Side-chain changes in a minibinder against elongation factor 1-beta

Target, elongation factor 1-beta: MAKVVVTIKIMPESPEINLSDIETETKAKIQDFSQNSEMKTEEEPIAFGLKALKIIFVMDENKGSTDALEESIKNIAGVNSVEVVDVRRAIG

Starting binder: SLAEIARTAERLIEAFREARRFADEEARGEAAPEYQTPEAPARIREGREVLAQWIRILLRKHGKELSEEHRRELEEAYRVLREILAQ

In silico complex, binder last:
């Protein structure tokens, strides 16, 4: 079964939102969706002290669309937007 | 809460002041090393976009709860950011 690597970028509603709290809840939702604990997270600096959250995870290609996952993440307290910024096939 | 709203306003005003300092430093050829990479122009534009968006949200959701001083500074910051981004 082919795997895809998905990168999601999450923007908080304000600079005061704790990205660690968003990360914890997002990881739980991704694991529930993908049935896979293979994830990498990072806080991505933008500019002027502002940061976003990026999460890279793996899912089966046949799982289909991530729309439901994105909506679920958007409903986390403090999340302004969720965007899939990269999808690539896993190599190796 | 009113304290959280005020703290957010102060944080956004501070970020805007950093953006202004960056512009001044860049004009003098003194921008910090992290802003001298090939990726920096896109990051700076994104930072201005995010900052403008957060200011707009705060003004729309909590404008009546802001002090007059904070509201005025945020409105000015928003106006300046919009002008820069329109170019």
């Amino acid at each position: 079964m082919a795997k895809v690597v998905v990168t999601i970028k999450i923007m908080p509603e304000s600079p005061e939102i704790n990205l660690s709290d968003i990360e914890t809840e997002t990881k739980a939702k991704i694991q529930d969706f993908s049935q896979n604990s293979e994830m990498k997270t990072e806080e991505e600096p933008i500019a002027f002290g502002l940061k976003a959250l990026k999460i890279i995870f793996v899912m089966d290609e046949n799982k289909g669309s991530t729309d439901a996952l994105e909506e679920s993440i958007k409903n986390i307290a403090g999340v302004n937007s969720v965007e899939v910024v990269d999808v690539r096939r896993a190599i190796g | 809460s009113l304290a959280e709203i005020a703290r957010t306003a102060e944080r956004l005003i501070e970020a805007f002041r950093e953006a202004r300092r960056f512009a001044d430093e860049e004009a003098r050829g003194e921008a910090a090393p992290e802003y001298q990479t090939p990726e920096a122009p896109a990051r700076i534009r994104e930072g201005r976009e995010v900052l403008a968006q957060w200011i707009r949200i705060l003004l729309r959701k909590h404008g009546k709860e802001l002090s007059e001083e904070h509201r005025r500074e945020l409105e000015e910051a928003y106006r300046v950011l919009r002008e820069i981004l329109a170019q």

All structures and outcomes here are computed by a structural model, so they are plausible predictions that no measurement has verified.

Step 1. Leu51, in the binder's second helix, only grazes target Leu50. Would p.Leu51Ala be expected to bind any differently from the parent sequence, here the starting binder? Prediction: Yes, more weakly. Ala51 still grazes target Leu50, and binder Ala15 now rests against that residue, so the contacts do not explain the loss. The change is dropped.

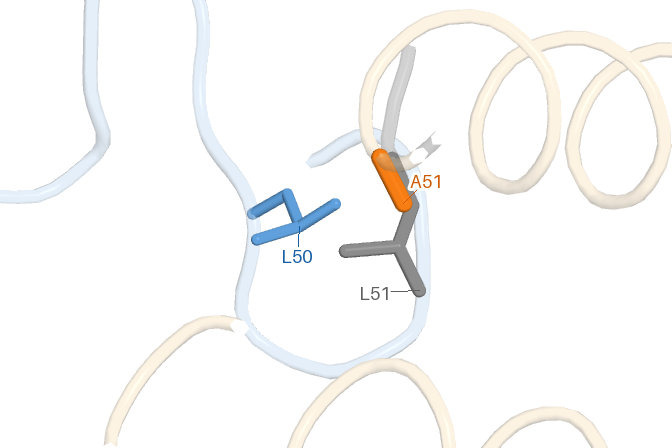
The p.Leu51Ala change beside target Leu50, with the old side chain gray, the new one orange and the target blue. In every panel, a dashed line is a polar contact in that particular model; the discussion ignores those that don't recur across predictions.

Step 2. Binder Leu12, in the first helix, lies against target Pro15. Binder Tyr35, in a loop, hydrogen-bonds to the backbone of target Phe48, and second-helix Lys61 brushes target Glu13. Would p.Leu12Val + p.Tyr35Arg + p.Lys61His count as affinity-maturing in the model? Prediction: No, affinity stays about flat. Val12 keeps the proline contact, Arg35 and His61 have no stable partners, and binder Leu51 settles against target Phe48 and Leu50. The hydrogen bond may be dispensable, or offset by this packing. The parent sequence stands.

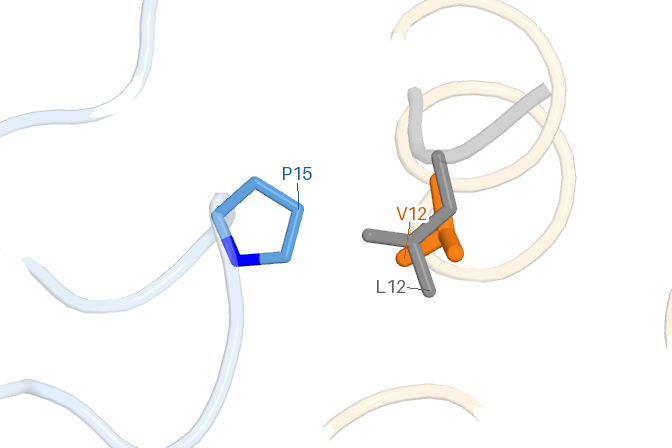
The p.Leu12Val change beside target Pro15.

Step 3. In the binder's second helix, Glu46 forms a salt bridge with target Lys9 and leans on target Ile46. Binder Trp54 covers target Pro12 through Pro15 and Leu50, hydrogen-bonding to the Pro12 backbone, while binder Lys61 brushes target Glu13. Would p.Glu46Asp + p.Trp54Gln + p.Lys61Asp hurt the binder's modelled grip? Prediction: Yes, it would greatly weaken binding. No reliable bound arrangement emerges, and the variant is discarded. Polar glutamine may replace the broad ring poorly, or the shorter Asp46 may miss its partner, but neither effect is isolated.

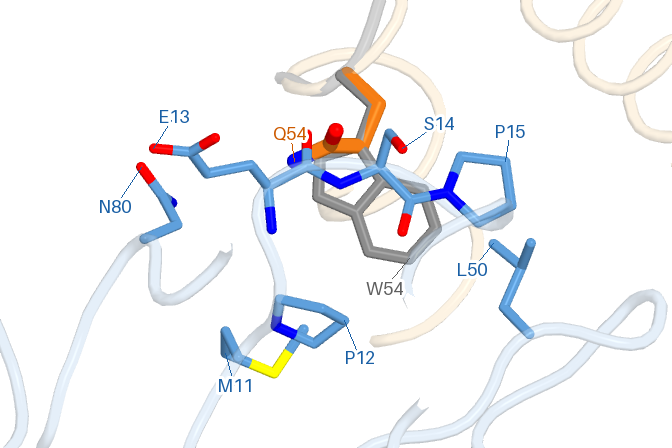
The p.Trp54Gln change, overlaid on the parent's pose, near target Met11 through Pro15, Leu50 and Asn80.

Step 4. The binder's loop residue Tyr35 hydrogen-bonds to the backbone of target Phe48. Is the computed effect of p.Tyr35Trp on affinity positive, negative or null? Prediction: Positive. Trp35 trades that bond for packing against target Ala47, and binder Ile44 now meets target Phe48. Nonpolar coverage of this hydrophobic patch is probably worth more than the hydrogen bond. This variant becomes the parent sequence.

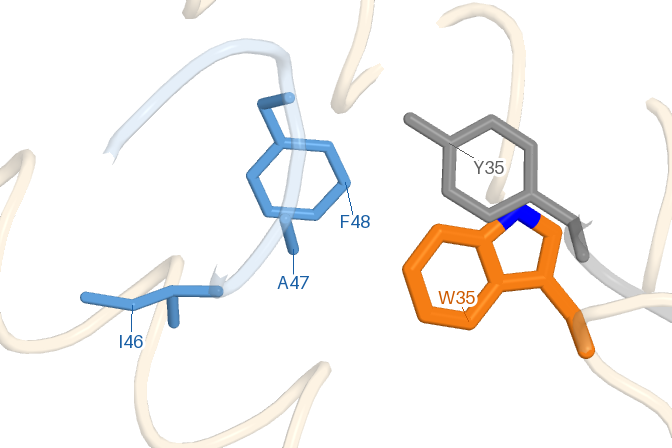
The p.Tyr35Trp change beside target Ile46, Ala47 and Phe48.

Step 5. Binder Ala15, in the first helix, skims target Phe48 and Leu50, and Gly47, in the second, skims these plus target Ile46 and Ala47. Binder Trp54 covers target Pro12 through Pro15 and Leu50. Can p.Ala15Trp + p.Gly47Leu + p.Trp54Leu be expected to benefit engagement? Prediction: No, it is highly detrimental. The model cannot place the binder with confidence. Bulk at two close-fitting sites plausibly crowds the target, though losing Trp54 may contribute. None of the changes is kept.

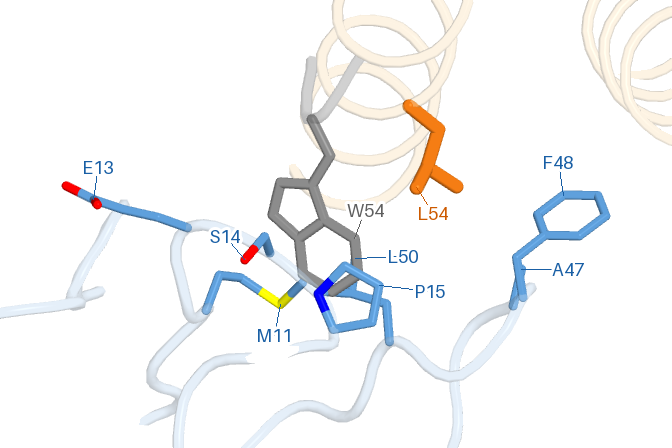
The p.Trp54Leu change among target residues including Glu13, Ser14, Pro15 and Leu50.

Step 6. Binder Ala15 skims target Phe48 and Leu50. In the binder's second helix, Arg48 lies against target Phe48, and Val50 against target Met11 and Leu50. What happens to computed affinity with p.Ala15Ser + p.Arg48Asn + p.Val50Ile? Prediction: Affinity falls. Yet Ser15 hydrogen-bonds to the backbone of target Phe48, Asn48 retains its packing, Ile50 also reaches target Ile46, and binder Trp54 gains a hydrogen bond to the target's Glu13 backbone. These contacts do not explain the decline, although burying a polar serine could carry a cost. The parent sequence is retained.

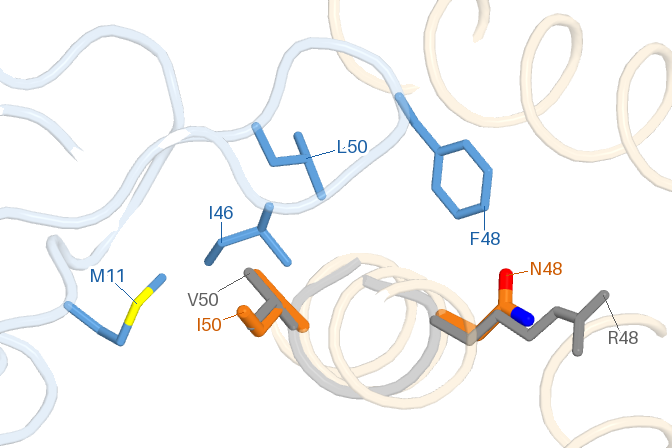
The p.Val50Ile and p.Arg48Asn changes beside target Met11, Ile46, Phe48 and Leu50.

Step 7. Along the binder's second helix, Ile44 presses on target Phe48, Gly47 lightly touches the surrounding patch, and Lys61 now forms a salt bridge with target Glu13. Would p.Ile44Val + p.Gly47Tyr + p.Lys61Arg be modelled to bind differently from the parent sequence? Prediction: Yes, far more weakly. No dependable complex is found, and the variant is dropped. A ring replacing glycine is the likeliest source of a clash, but the two conservative changes cannot be excluded as causes.

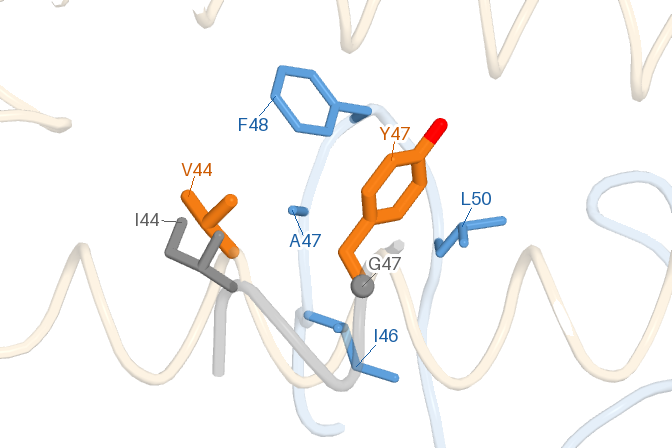
The p.Gly47Tyr and p.Ile44Val changes beside target Ile46, Ala47, Phe48 and Leu50.

Step 8. Binder Gln53, in the second helix, hydrogen-bonds to target Asn80. Would p.Gln53Asp be expected to mature affinity? Prediction: No, affinity stays roughly level. Asp53 also bonds to that asparagine, suggesting that either side chain can supply an accepting oxygen. The parent sequence keeps glutamine.

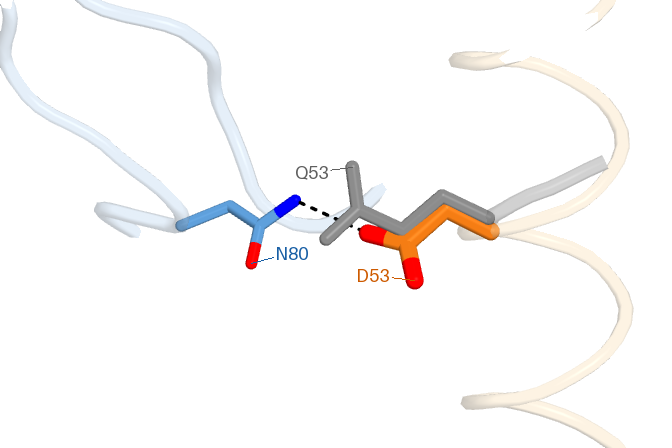
The p.Gln53Asp change beside target Asn80.

Step 9. Binder Ala19, in the first helix, sits against target Phe48, and binder Leu51 grazes target Leu50. Binder Trp54 covers target Pro12 through Pro15 and Leu50, with its hydrogen bond to the Pro12 backbone. Would p.Ala19Gly + p.Leu51Ala + p.Trp54Met hurt the predicted grip? Prediction: No, it would improve it. Met54 still covers target Pro12 through Pro15, without the hydrogen bond or leucine contact. Gly19 and Ala51 touch the target only lightly, and binder Phe22 leaves target Phe48. Meanwhile, binder Arg11 hydrogen-bonds to the target's Pro15 backbone, and binder Ile57 meets target Glu13. Smaller side chains may let the helices settle more favorably together; since p.Leu51Ala alone is unfavorable, its effect is either outweighed or dependent on context. All three changes carry forward.

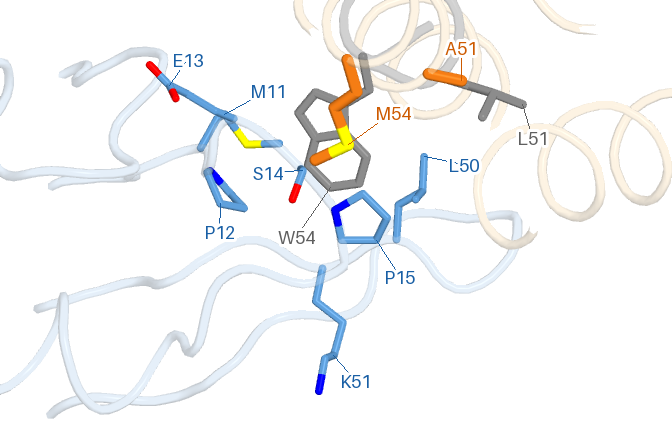
The p.Trp54Met and p.Leu51Ala changes near target Met11 through Pro15, Leu50 and Lys51.

Step 10. Binder Ile44 presses on target Phe48. Is the modelled effect of p.Ile44Ala on affinity positive, negative or null? Prediction: Strongly negative. The binder no longer has a well-defined position on the target. Alanine is probably too short to support the phenylalanine ring, and may also weaken the binder's own packing. Isoleucine stays.

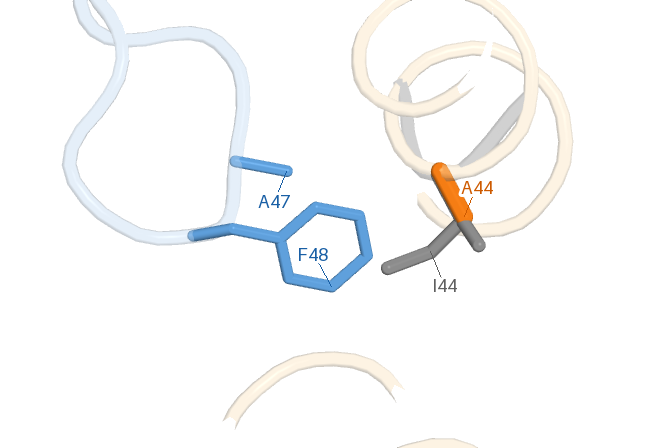
The p.Ile44Ala change, overlaid on the parent's pose, beside target Ala47 and Phe48.

Step 11. In the present parent sequence, Gln53 still hydrogen-bonds to target Asn80. Can p.Gln53Asp be regarded as beneficial for modelled engagement in this background? Prediction: No, it is essentially inconsequential. This time Asp53 only brushes the asparagine, which suggests that the hydrogen bond contributes little. The change is not adopted.

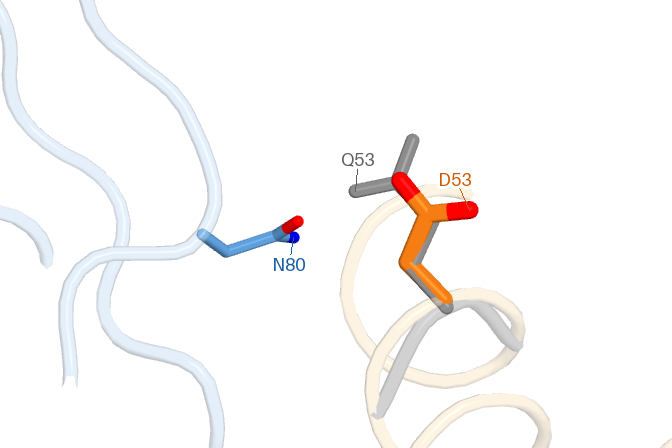
The p.Gln53Asp change and target Asn80.

Step 12. Binder Glu25, in the first helix, makes no lasting contact with the target. What happens to predicted affinity when p.Glu25Asp is introduced? Prediction: Affinity holds steady. Aspartate also has no target partner and preserves the charge, so the interface presumably notices little. The parent sequence is unchanged.

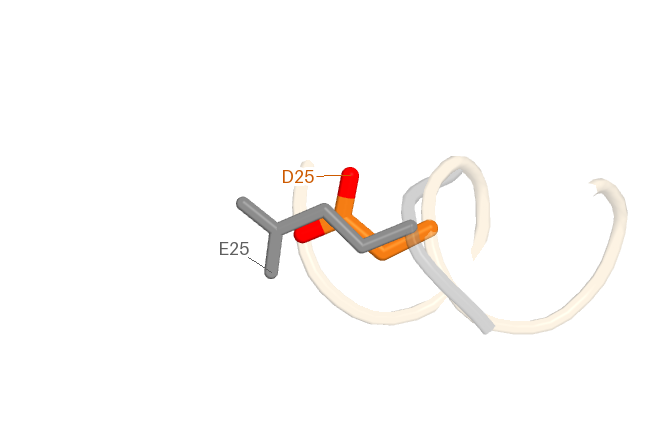
The p.Glu25Asp change, with no target residue near enough to draw.

Step 13. Binder Glu4, in the first helix, and His62, in the second, lack stable target contacts, while binder Val50 rests on target Met11 and Leu50. Would p.Glu4Leu + p.Val50Ala + p.His62Asn be affinity-maturing in the model? Prediction: Yes, it matures affinity. Leu4 and binder Arg11 both gain packing against target Glu16. Ala50 merely grazes the valine's former partners, and Asn62 remains unengaged. Replacing an acid near target Glu16 may relieve repulsion while adding nonpolar contact, but no single change can be credited. This variant becomes the parent sequence.

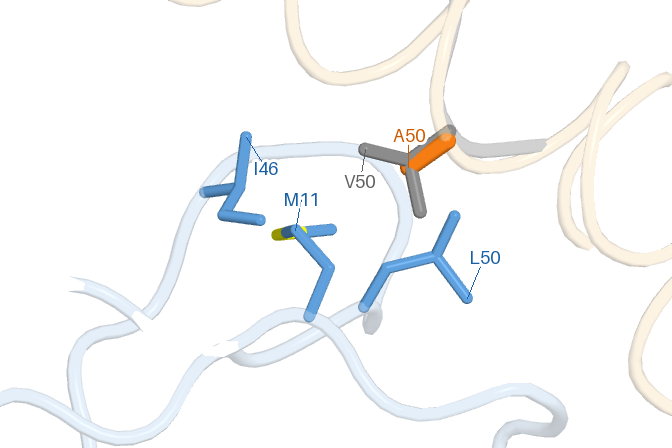
The p.Val50Ala change beside target Met11, Ile46 and Leu50.

Step 14. Binder Arg48 lies against target Phe48. Would p.Arg48Glu leave predicted binding any different from that of the parent sequence? Prediction: No, essentially no different. Glu48 lies against the same ring, so the contact probably relies on the side chain's hydrocarbon stem, whatever the charge at its tip. Arginine is retained.

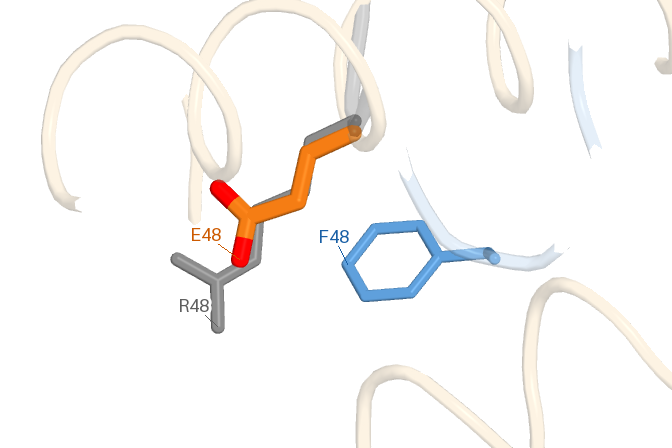
The p.Arg48Glu change beside target Phe48.

Step 15. Binder Ala15 now nestles against target Leu50. Would p.Ala15Met hurt the computed grip? Prediction: Yes, it would weaken binding severely. Met15 reaches target Pro15, Phe48 and Leu50, and binder Phe22 and Met54 gain packing too. However, target Glu16 loses its contact with binder Leu4 and its salt bridge with binder Arg7, and binder Arg11 loses its bond to the target's Pro15 backbone. The longer side chain seems to act as a wedge, prying the start of the first helix away. Alanine stays.

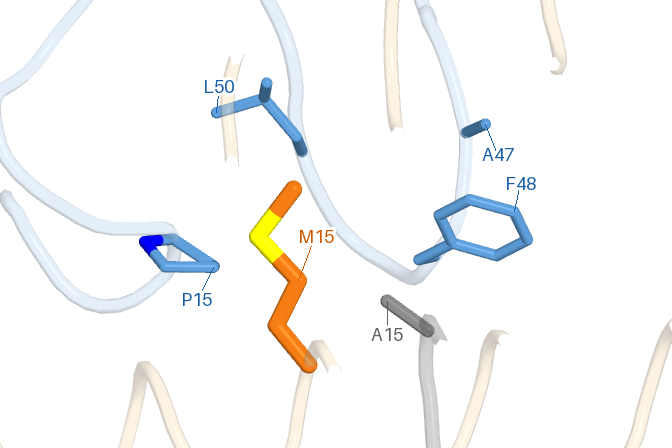
The p.Ala15Met change among target Pro15, Ala47, Phe48 and Leu50.

Step 16. Binder Arg7, in the first helix, lies along target Glu16 and forms a salt bridge with it. Binder Ala15 meets target Leu50, and binder Met54 covers target Pro12 through Ser14. Can p.Arg7Asn + p.Ala15Phe + p.Met54His be expected to aid engagement? Prediction: No, it is very detrimental. The model finds no trustworthy binding geometry. Phenylalanine may wedge as methionine does, perhaps compounded by the lost charge and the more polar His54. The variant is discarded.

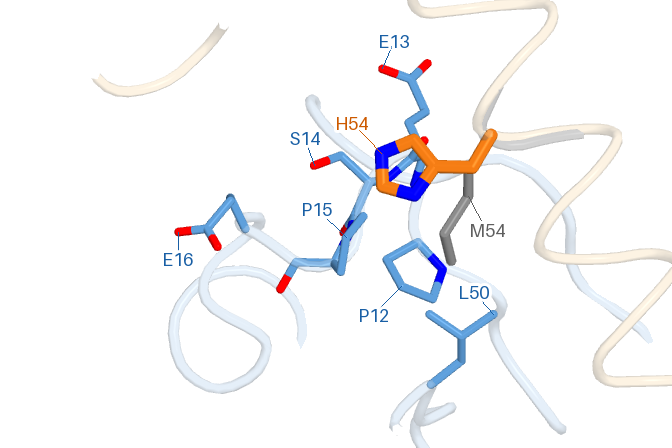
The p.Met54His change, overlaid on the parent's pose, near target Pro12 through Glu16 and Leu50.

Step 17. Binder Arg7 pairs with target Glu16, binder Arg48 lies against target Phe48, and binder Ala51 grazes target Leu50. What happens to modelled affinity with p.Arg7His + p.Arg48Met + p.Ala51Val? Prediction: Affinity falls. His7 keeps the packing but exchanges the salt bridge for a hydrogen bond, Met48 keeps the ring contact, and Val51 skims target Phe48 and Leu50. Binder Arg43 gains a bond to the target's Pro45 backbone, while target Leu50 picks up binder Met54 and loses binder Ala15. Weaker charge pairing is a plausible cause, though it is not isolated. The parent sequence stands.

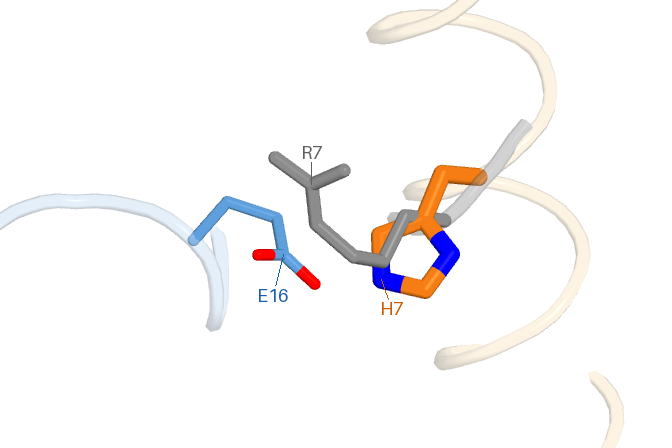
The p.Arg7His change beside target Glu16.

Step 18. Binder Glu46 pairs with target Lys9 and leans on target Ile46. Binder Gly47 skims the patch around target Phe48, and binder Arg48 lies against that ring. Would p.Glu46Ala + p.Gly47Lys + p.Arg48Asn be expected to bind differently from the parent sequence? Prediction: Yes, much more weakly. The binder shifts to a different pose. Ala46 still meets target Ile46 but has no salt bridge, Lys47 only brushes target Ile46 and Phe48, and Asn48 disengages. Crowding by lysine and the lost charge pair may both contribute. The changes are dropped.

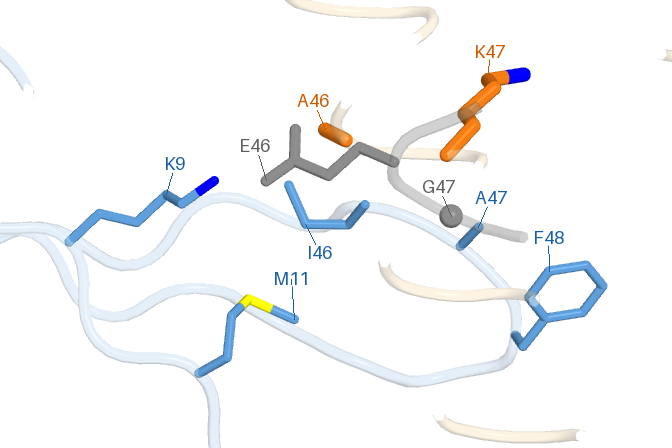
The p.Glu46Ala and p.Gly47Lys changes near target Lys9, Met11, Ile46, Ala47 and Phe48.

The best design is the variant from step 13, which is predicted to bind far better than the starting binder and has a confidently modelled interface. It carries p.Glu4Leu + p.Ala19Gly + p.Tyr35Trp + p.Val50Ala + p.Leu51Ala + p.Trp54Met + p.His62Asn.

Final binder: SLALIARTAERLIEAFREGRRFADEEARGEAAPEWQTPEAPARIREGREAAAQMIRILLRKNGKELSEEHRRELEEAYRVLREILAQ

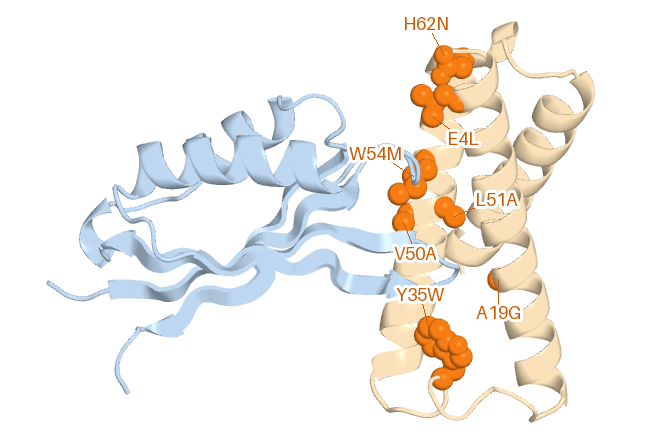
The final complex, with the target pale blue, the binder pale orange and side chains that differ from the start as orange spheres.

Around the target's hydrophobic patch of Ile46, Ala47, Phe48 and Leu50, the predictions favor substantial nonpolar side chains at binder positions 35 and 44, where single changes support tryptophan and isoleucine. They favor very small residues where the helices pass close to that patch, namely binder Ala15 and Gly47.

Along the target's loop from Glu13 to Glu16, the favored binder offers positive charge backed by nonpolar packing. Its Arg7, Arg11 and Leu4 surround target Glu16, its Lys61 and Ile57 meet target Glu13, and its Leu12 and Met54 cover the stretch between. Binder Glu46 supplies an acid for target Lys9. Support for these choices comes from contacts and combined changes, so it is less certain. Binder positions 25, 48 and 53 tolerate the acidic replacements tried.

The predictions argue against shortening binder Ile44 to alanine or enlarging Ala15, even when enlargement adds contacts. More tentatively, they argue against bulk at binder position 47, polar residues at 54, and giving up the salt bridges at 7 and 46.